Designing a nanobody against a Dictyostelium NADH dehydrogenase subunit

The target is NADH dehydrogenase [ubiquinone] 1 alpha subcomplex subunit 8 from Dictyostelium: MESFTRAELVAQRDGVWAVCGEVFEAYEKCRMEKGSDPELCLRESTAVVGCSQKVMREIVKNCQKELNESVKCIEENNMRTIPCEEENKAFNECFDKLVAPKFL

The starting binder is a nanobody, numbered sequentially along its chain: QVQLVESGGGLVQAGGSLRLSCAASGLFSDINIVGWFRQAPGKEREFVAAILSGRYTVYADSVKGRFTISRDNSKNTQYLQMNSLKPEDTAVYYCAAREADFGSGGFRPAYWGQGTQVTVSS

All structures and outcomes here are computed predictions, not laboratory measurements.

Q: Round 1 tries A50W/L52P/S53D in CDR2 of the starting design, our first reference. Binder A50 packs against target L104, L52 against A18 and L104, and S53 hydrogen-bonds to the backbone of target A18 and G21. Does this sacrifice predicted binding strength?

A: Yes, predicted strength falls, and the model cannot place the binder reliably. Tryptophan may crowd L104, proline may distort the loop, and aspartate cannot normally donate a hydrogen bond as serine does.

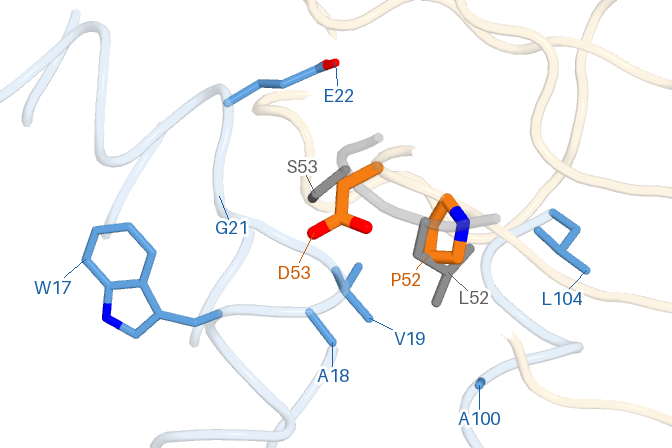
Binder S53D and L52P overlaid on the reference pose near target A18, G21 and L104, with old side chains gray, new ones orange and target residues blue. Dashes in these pictures mark polar contacts in a single prediction; the text goes by what most predictions agree on, which may be fewer bonds.

Q: Round 2 tries Y56F/G103S/F107I. Binder Y56, in CDR2, rests on target A18, F95 and D96 and hydrogen-bonds to D96. In CDR3, G103 grazes target R43, and F107 lies against V19 and C51. Briefly, what happens to predicted binding?

A: It is impaired, and the pose is uncertain. Phenylalanine lacks the hydroxyl that can bond to D96, though the other changes may also contribute.

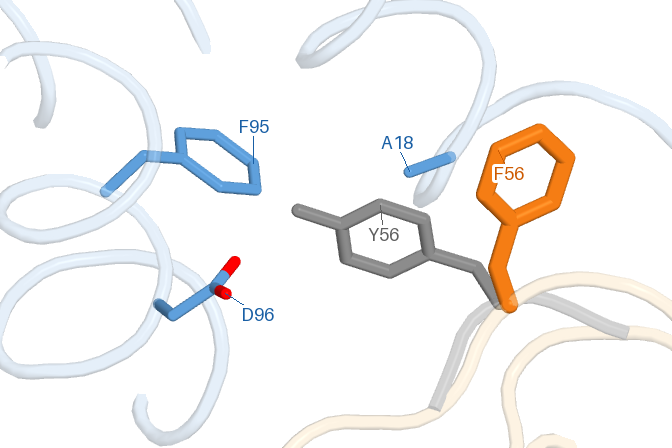
Binder Y56F overlaid on the reference pose beside target A18, F95 and D96.

Q: Round 3 tries S53G/V58W/F102N. Binder S53 bonds to the target backbone, V58 in CDR2 touches target D96 and A100, and F102 in CDR3 covers target V23 and A26. Is predicted binding enhanced?

A: No, it is diminished, with no dependable pose. Losing the serine hydroxyl or forcing tryptophan into a valine's space could be responsible.

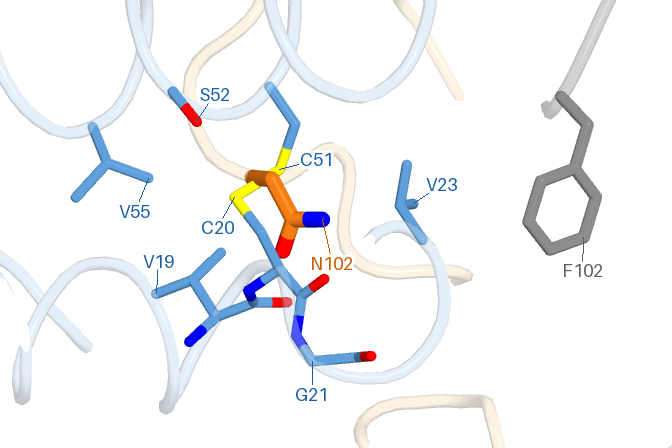
Binder F102N overlaid on the reference pose near target V19, V23 and C51.

Q: Round 4 tries L52F/F102I/G105A. Binder L52 contacts target A18 and L104, F102 contacts V23 and A26, and G105 in CDR3 skims the target helix from T46 to K54. Is the variant a stronger or weaker predicted binder than the reference?

A: A weaker one, and its placement is unclear. Added bulk at binder 52 or 105 may not fit so near the target.

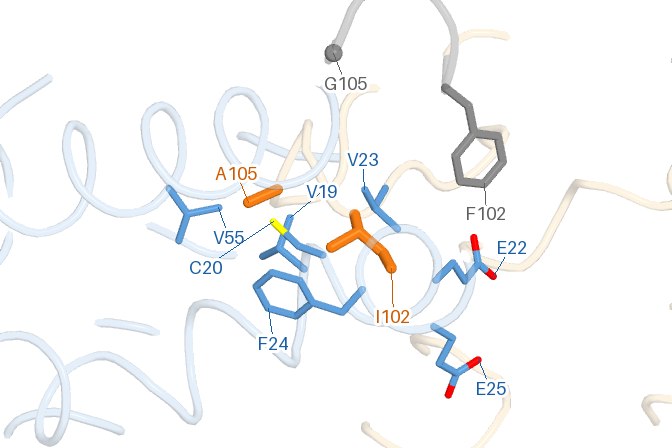
Binder F102I and G105A overlaid on the reference pose near target V19, E22 and V23.

Q: Round 5 tries S53R/R98L/G105S. Binder S53 bonds to the backbone of target A18 and G21, R98 in CDR3 bonds to that of F103, and G105 brushes the helix around C51. Is this tolerated without loss of predicted affinity?

A: No, predicted affinity drops and no convincing pose emerges. Leucine cannot supply arginine's side-chain hydrogen bonds, and arginine may be too long for position 53.

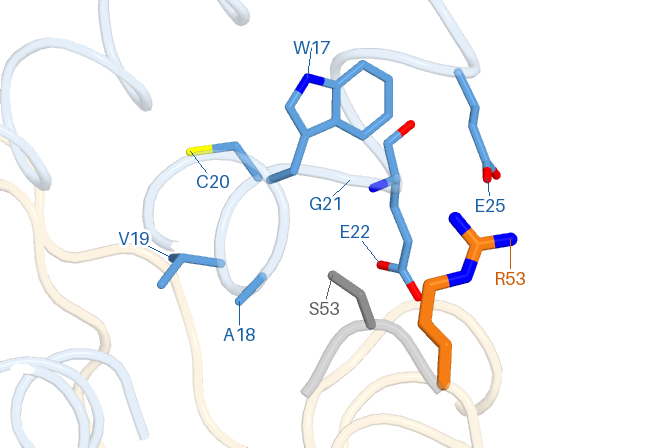
Binder S53R overlaid on the reference pose near target A18, G21 and E22.

Q: Round 6 tries I31N/R55S/F107Y. Binder I31 in CDR1 and R55 in CDR2 have no lasting target contacts, while F107 packs against target V19 and C51. Does this sacrifice predicted strength?

A: No, predicted strength improves, and this becomes the reference. Y107 keeps the packing and adds hydrogen bonds to the backbone of target V19 and C20. Binder N31 meets target G21 and E22 and bonds to E25, while S55 stays clear. Binder A100 also gains packing and a backbone hydrogen bond with target E22. The new polar contacts plausibly help, although no one change can take the credit.

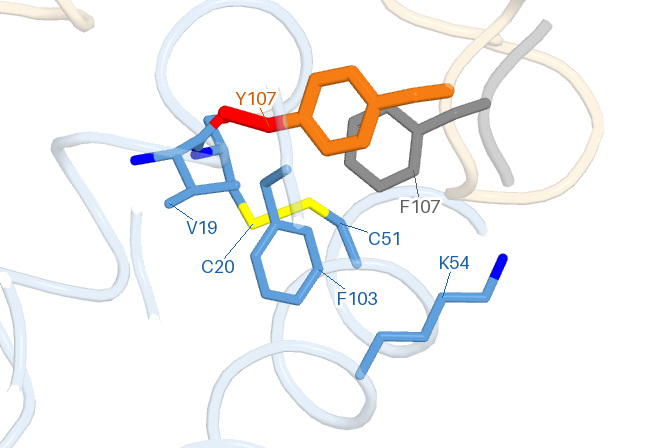
Binder F107Y beside target V19, C20 and C51.

Q: Round 7 tries F102N/G106S/Y107N in CDR3. Binder F102 covers target V23 and A26, G106 grazes K54, and Y107 holds V19, C20 and C51. In short, what is the predicted effect on binding?

A: Essentially none, so the reference stays. The pose shifts: N102 only brushes target E22, S106 has no stable contact, and N107 still bonds to the V19 backbone. Binder N31 and N32 lose contacts with target E22 and E25, but binder R98 gains a salt bridge to E22. The rearrangement may offset the lost packing, which suggests that neither aromatic ring is indispensable.

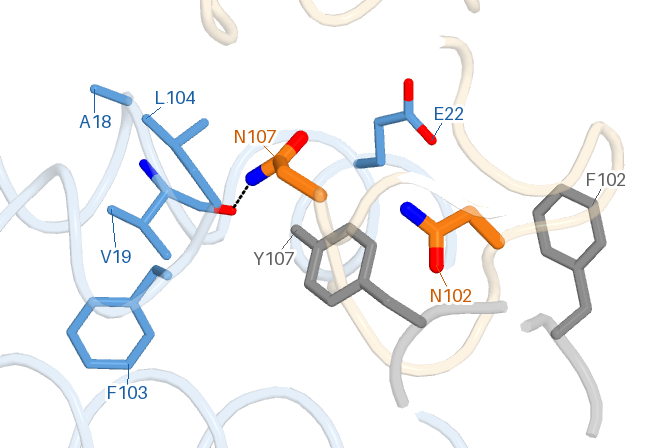
Binder Y107N and F102N near target V19 and E22, with the earlier binder overlaid on the new pose.

Q: Round 8 tries R98Y/D101E/F102Y. Binder R98 bonds to the backbone of target F103 and L104 and packs against L104. Binder D101 has no steady partner, and F102 lies over target V23 and A26. Is binding expected to be enhanced?

A: No, it is expected to be greatly diminished, and the pose is unreliable. Arginine's positive charge and multiple donors suit the end of the target chain, and tyrosine is probably a poor substitute.

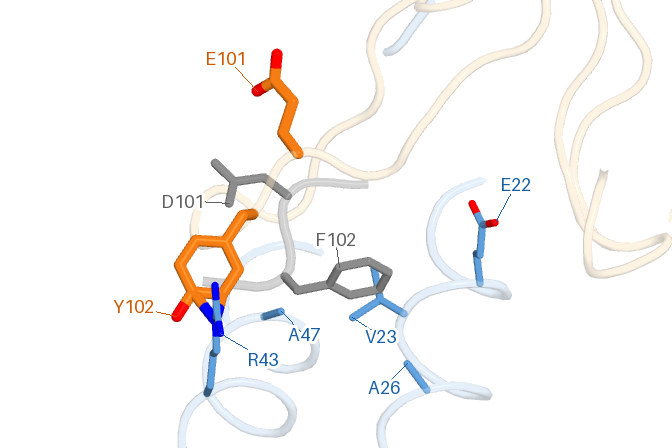
Binder F102Y and D101E near target E22, V23 and A26.

Q: Round 9 tries A50I/S53F/R98Y. Binder A50 touches target L104, S53 bonds to the backbone of A18 and G21 and packs on A18, and R98 grips F103 and L104. Does the model rate this binder stronger or weaker than the reference?

A: Far weaker, without a trustworthy pose. Two backbone-binding side chains go at once, and the larger residues at binder 50 and 53 may clash.

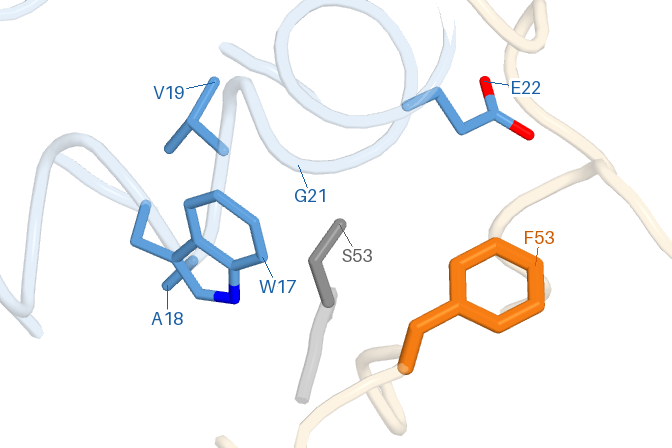
Binder S53F overlaid on the reference pose near target A18 and G21.

Q: Round 10 tries N31I/R98L/G106L. Binder N31 contacts target G21, E22 and E25, R98 holds F103 and L104, and G106 lightly touches K54. Is this tolerated without loss of modelled affinity?

A: No, much modelled affinity is lost, and the placement is doubtful. The starting design had a pose with I31, so suspicion falls more on losing R98 or enlarging G106.

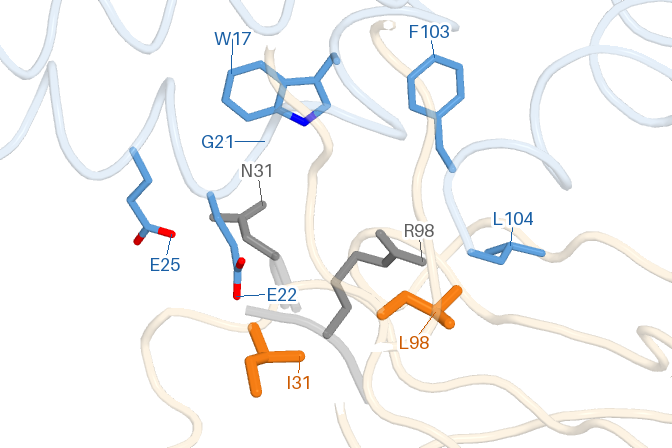
Binder N31I and R98L overlaid on the reference pose near target E22, E25, F103 and L104.

Q: Round 11 tries L52G/E99S. Binder L52 rests on target A18, and E99 in CDR3 just reaches target E22. Is predicted strength sacrificed?

A: Yes, heavily, and no clear pose remains. Glycine removes a hydrophobic contact and may loosen CDR2. Together with the proline and phenylalanine variants, this suggests that leucine's size and shape suit the site.

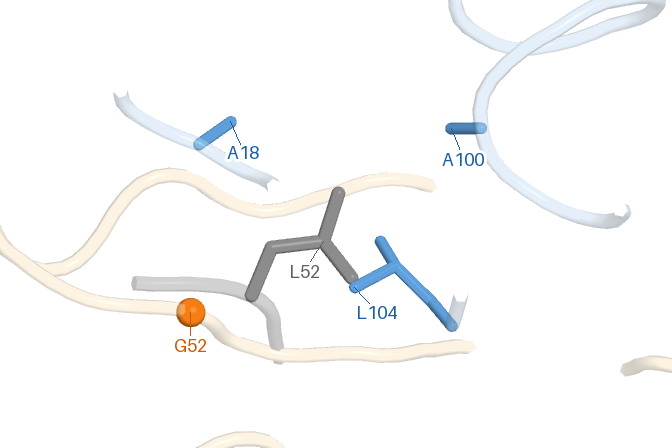
Binder L52G near target A18, A100 and L104.

Q: Round 12 tries Y56F/A100S/G105A. Binder Y56 packs against target A18, F95 and D96 and bonds to D96. Binder A100 touches target E22 and bonds to it through its backbone, and G105 makes a backbone-to-backbone bond with target C51. Briefly, how does computed binding respond?

A: It is severely impaired, and the model settles on no pose. Y56F and G105A each recur from weaker variants, so the missing hydroxyl and the added methyl both remain suspects.

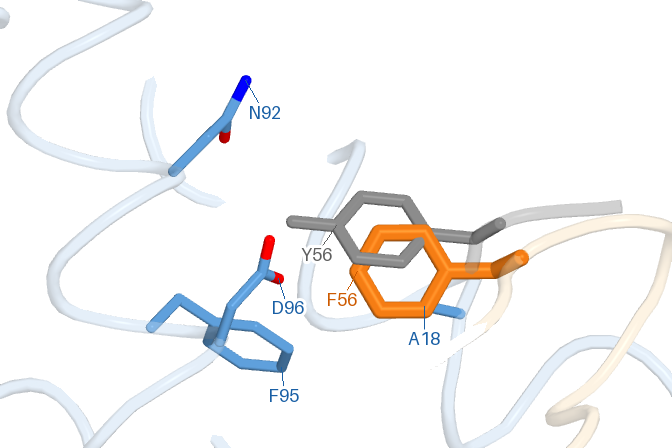
Binder Y56F beside target A18, F95 and D96.

Q: Round 13 tries F28T/V34T in CDR1. Neither binder residue consistently touches the target in the reference. Is predicted binding enhanced?

A: Yes, greatly, and this becomes the reference. T28 stays off the target and T34 only grazes target L104. Binder S29 and F102 gain packing on target E22, and I33 on L104, while N31 loses its packing on E22 and A50 on L104. These exchanges do not explain so large a gain; the threonines may alter how CDR1 sits.

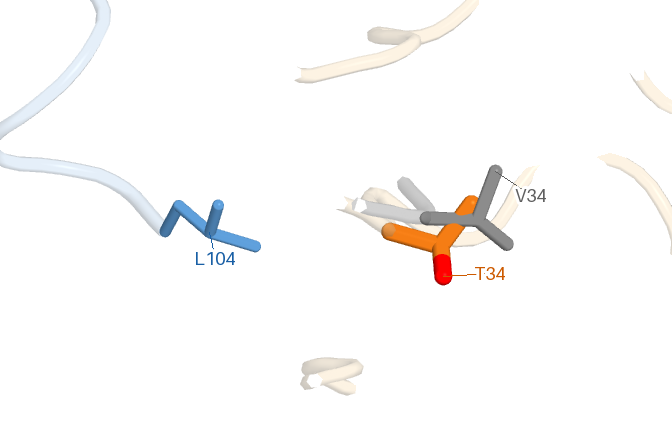
Binder V34T near target L104.

Q: Round 14 tries D30G/A100L/P109G. Binder D30 in CDR1 and P109 in CDR3 have no regular target contacts, and binder A100 packs and bonds with target E22. Which describes the variant, a stronger predicted binder or a weaker one?

A: A stronger one, and it becomes the reference. L100 trades target E22 for V23, a natural hydrophobic partner, while neither glycine makes steady contact. Binder A50 regains target L104, L52 moves from target A18 to target A100, and S53 packs against V19. Leucine's reach may help, but so may looser loops or one less negative charge near target E22.

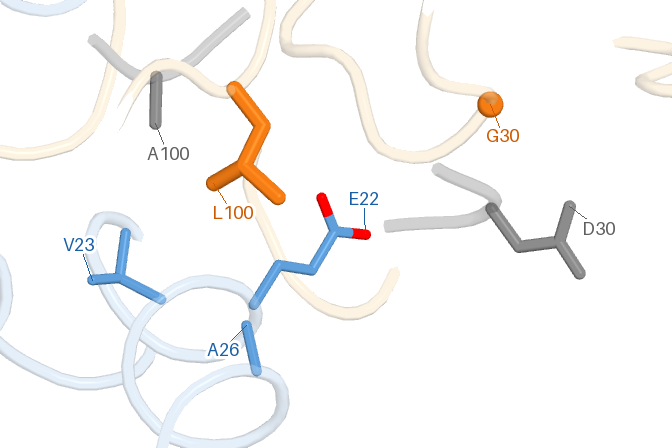
Binder A100L and D30G with target E22, V23 and A26.

Q: Round 15 tries G35P/G54S/R98L. Binder G35 in CDR1 brushes target L104, G54 in CDR2 brushes E22, and R98 packs against F103 and L104 and bonds to their backbone. Is this tolerated without loss of predicted affinity?

A: No, the predicted loss is large and the pose unresolved. Every variant lacking R98 has fared badly, though always alongside other changes. Here proline could also disturb the binder's fold.

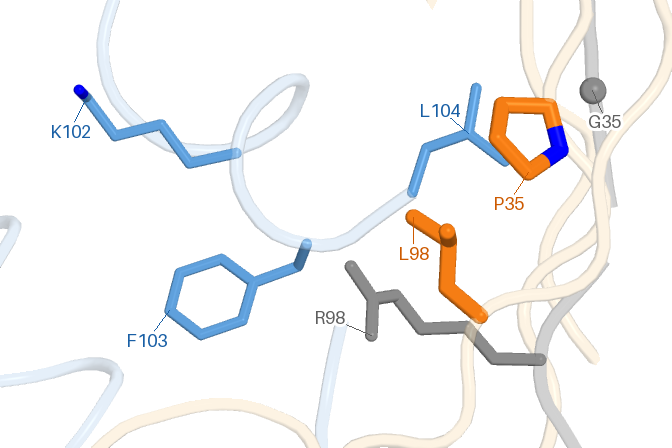
Binder R98L and G35P overlaid on the reference pose near target F103 and L104.

Q: Round 16 tries G35A/F102L. Binder G35 lightly touches target L104, and F102 spreads across target V23, A26, R43, E44 and A47. Does this sacrifice predicted strength?

A: Yes, predicted strength falls, and the reference stays. A35 packs against target L104, but binder I33 loses that contact and CDR2 contacts rearrange. L102 lets go of target V23 and keeps its other partners. Crowding at L104 or thinner coverage of V23 may be the cost, although round 7 shows that F102 can be replaced in another setting.

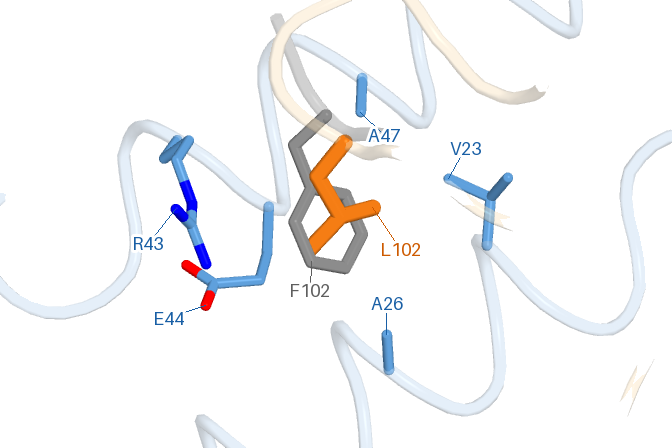
Binder F102L among target V23, A26, R43, E44 and A47.

The best design comes from round 14 and carries F28T/D30G/I31N/V34T/R55S/A100L/F107Y/P109G. It has a confidently modelled interface and is predicted to bind far better than the start.

Its sequence is: QVQLVESGGGLVQAGGSLRLSCAASGLTSGNNITGWFRQAPGKEREFVAAILSGSYTVYADSVKGRFTISRDNSKNTQYLQMNSLKPEDTAVYYCAARELDFGSGGYRGAYWGQGTQVTVSS

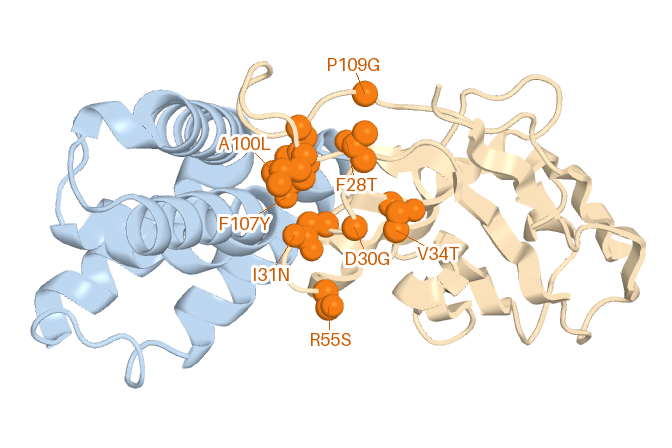
The final complex, with the target pale blue, the binder pale orange and side chains that differ from the start as orange spheres.

What does this target want? Because the changes came in groups, the lessons are inferences. The predictions favor enclosing the target's terminal L104 with hydrophobic binder residues I33, F37, F47, A50 and A96, while R98 bonds to the backbone of target F103 and L104. Along the neighboring target helix, they favor binder Y56 bonding to D96, L52 and V58 packing against target A100, and D61 forming a salt bridge with K97.

Around target A18 to E22, the predictions favor hydrogen-bond donors that reach the backbone, namely a small serine at binder 53 and tyrosine at 107, with N31 resting on E22. Target V23 suits hydrophobic cover from binder L100 and F102, whose ring extends to target A26, R43, E44 and A47.

The predictions argue against replacing binder R98, S53 or L52, removing the Y56 hydroxyl, or enlarging G35, A50, V58 or G105. They favor keeping these and exploring positions with little target contact, particularly in CDR1, which was altered in every improved design.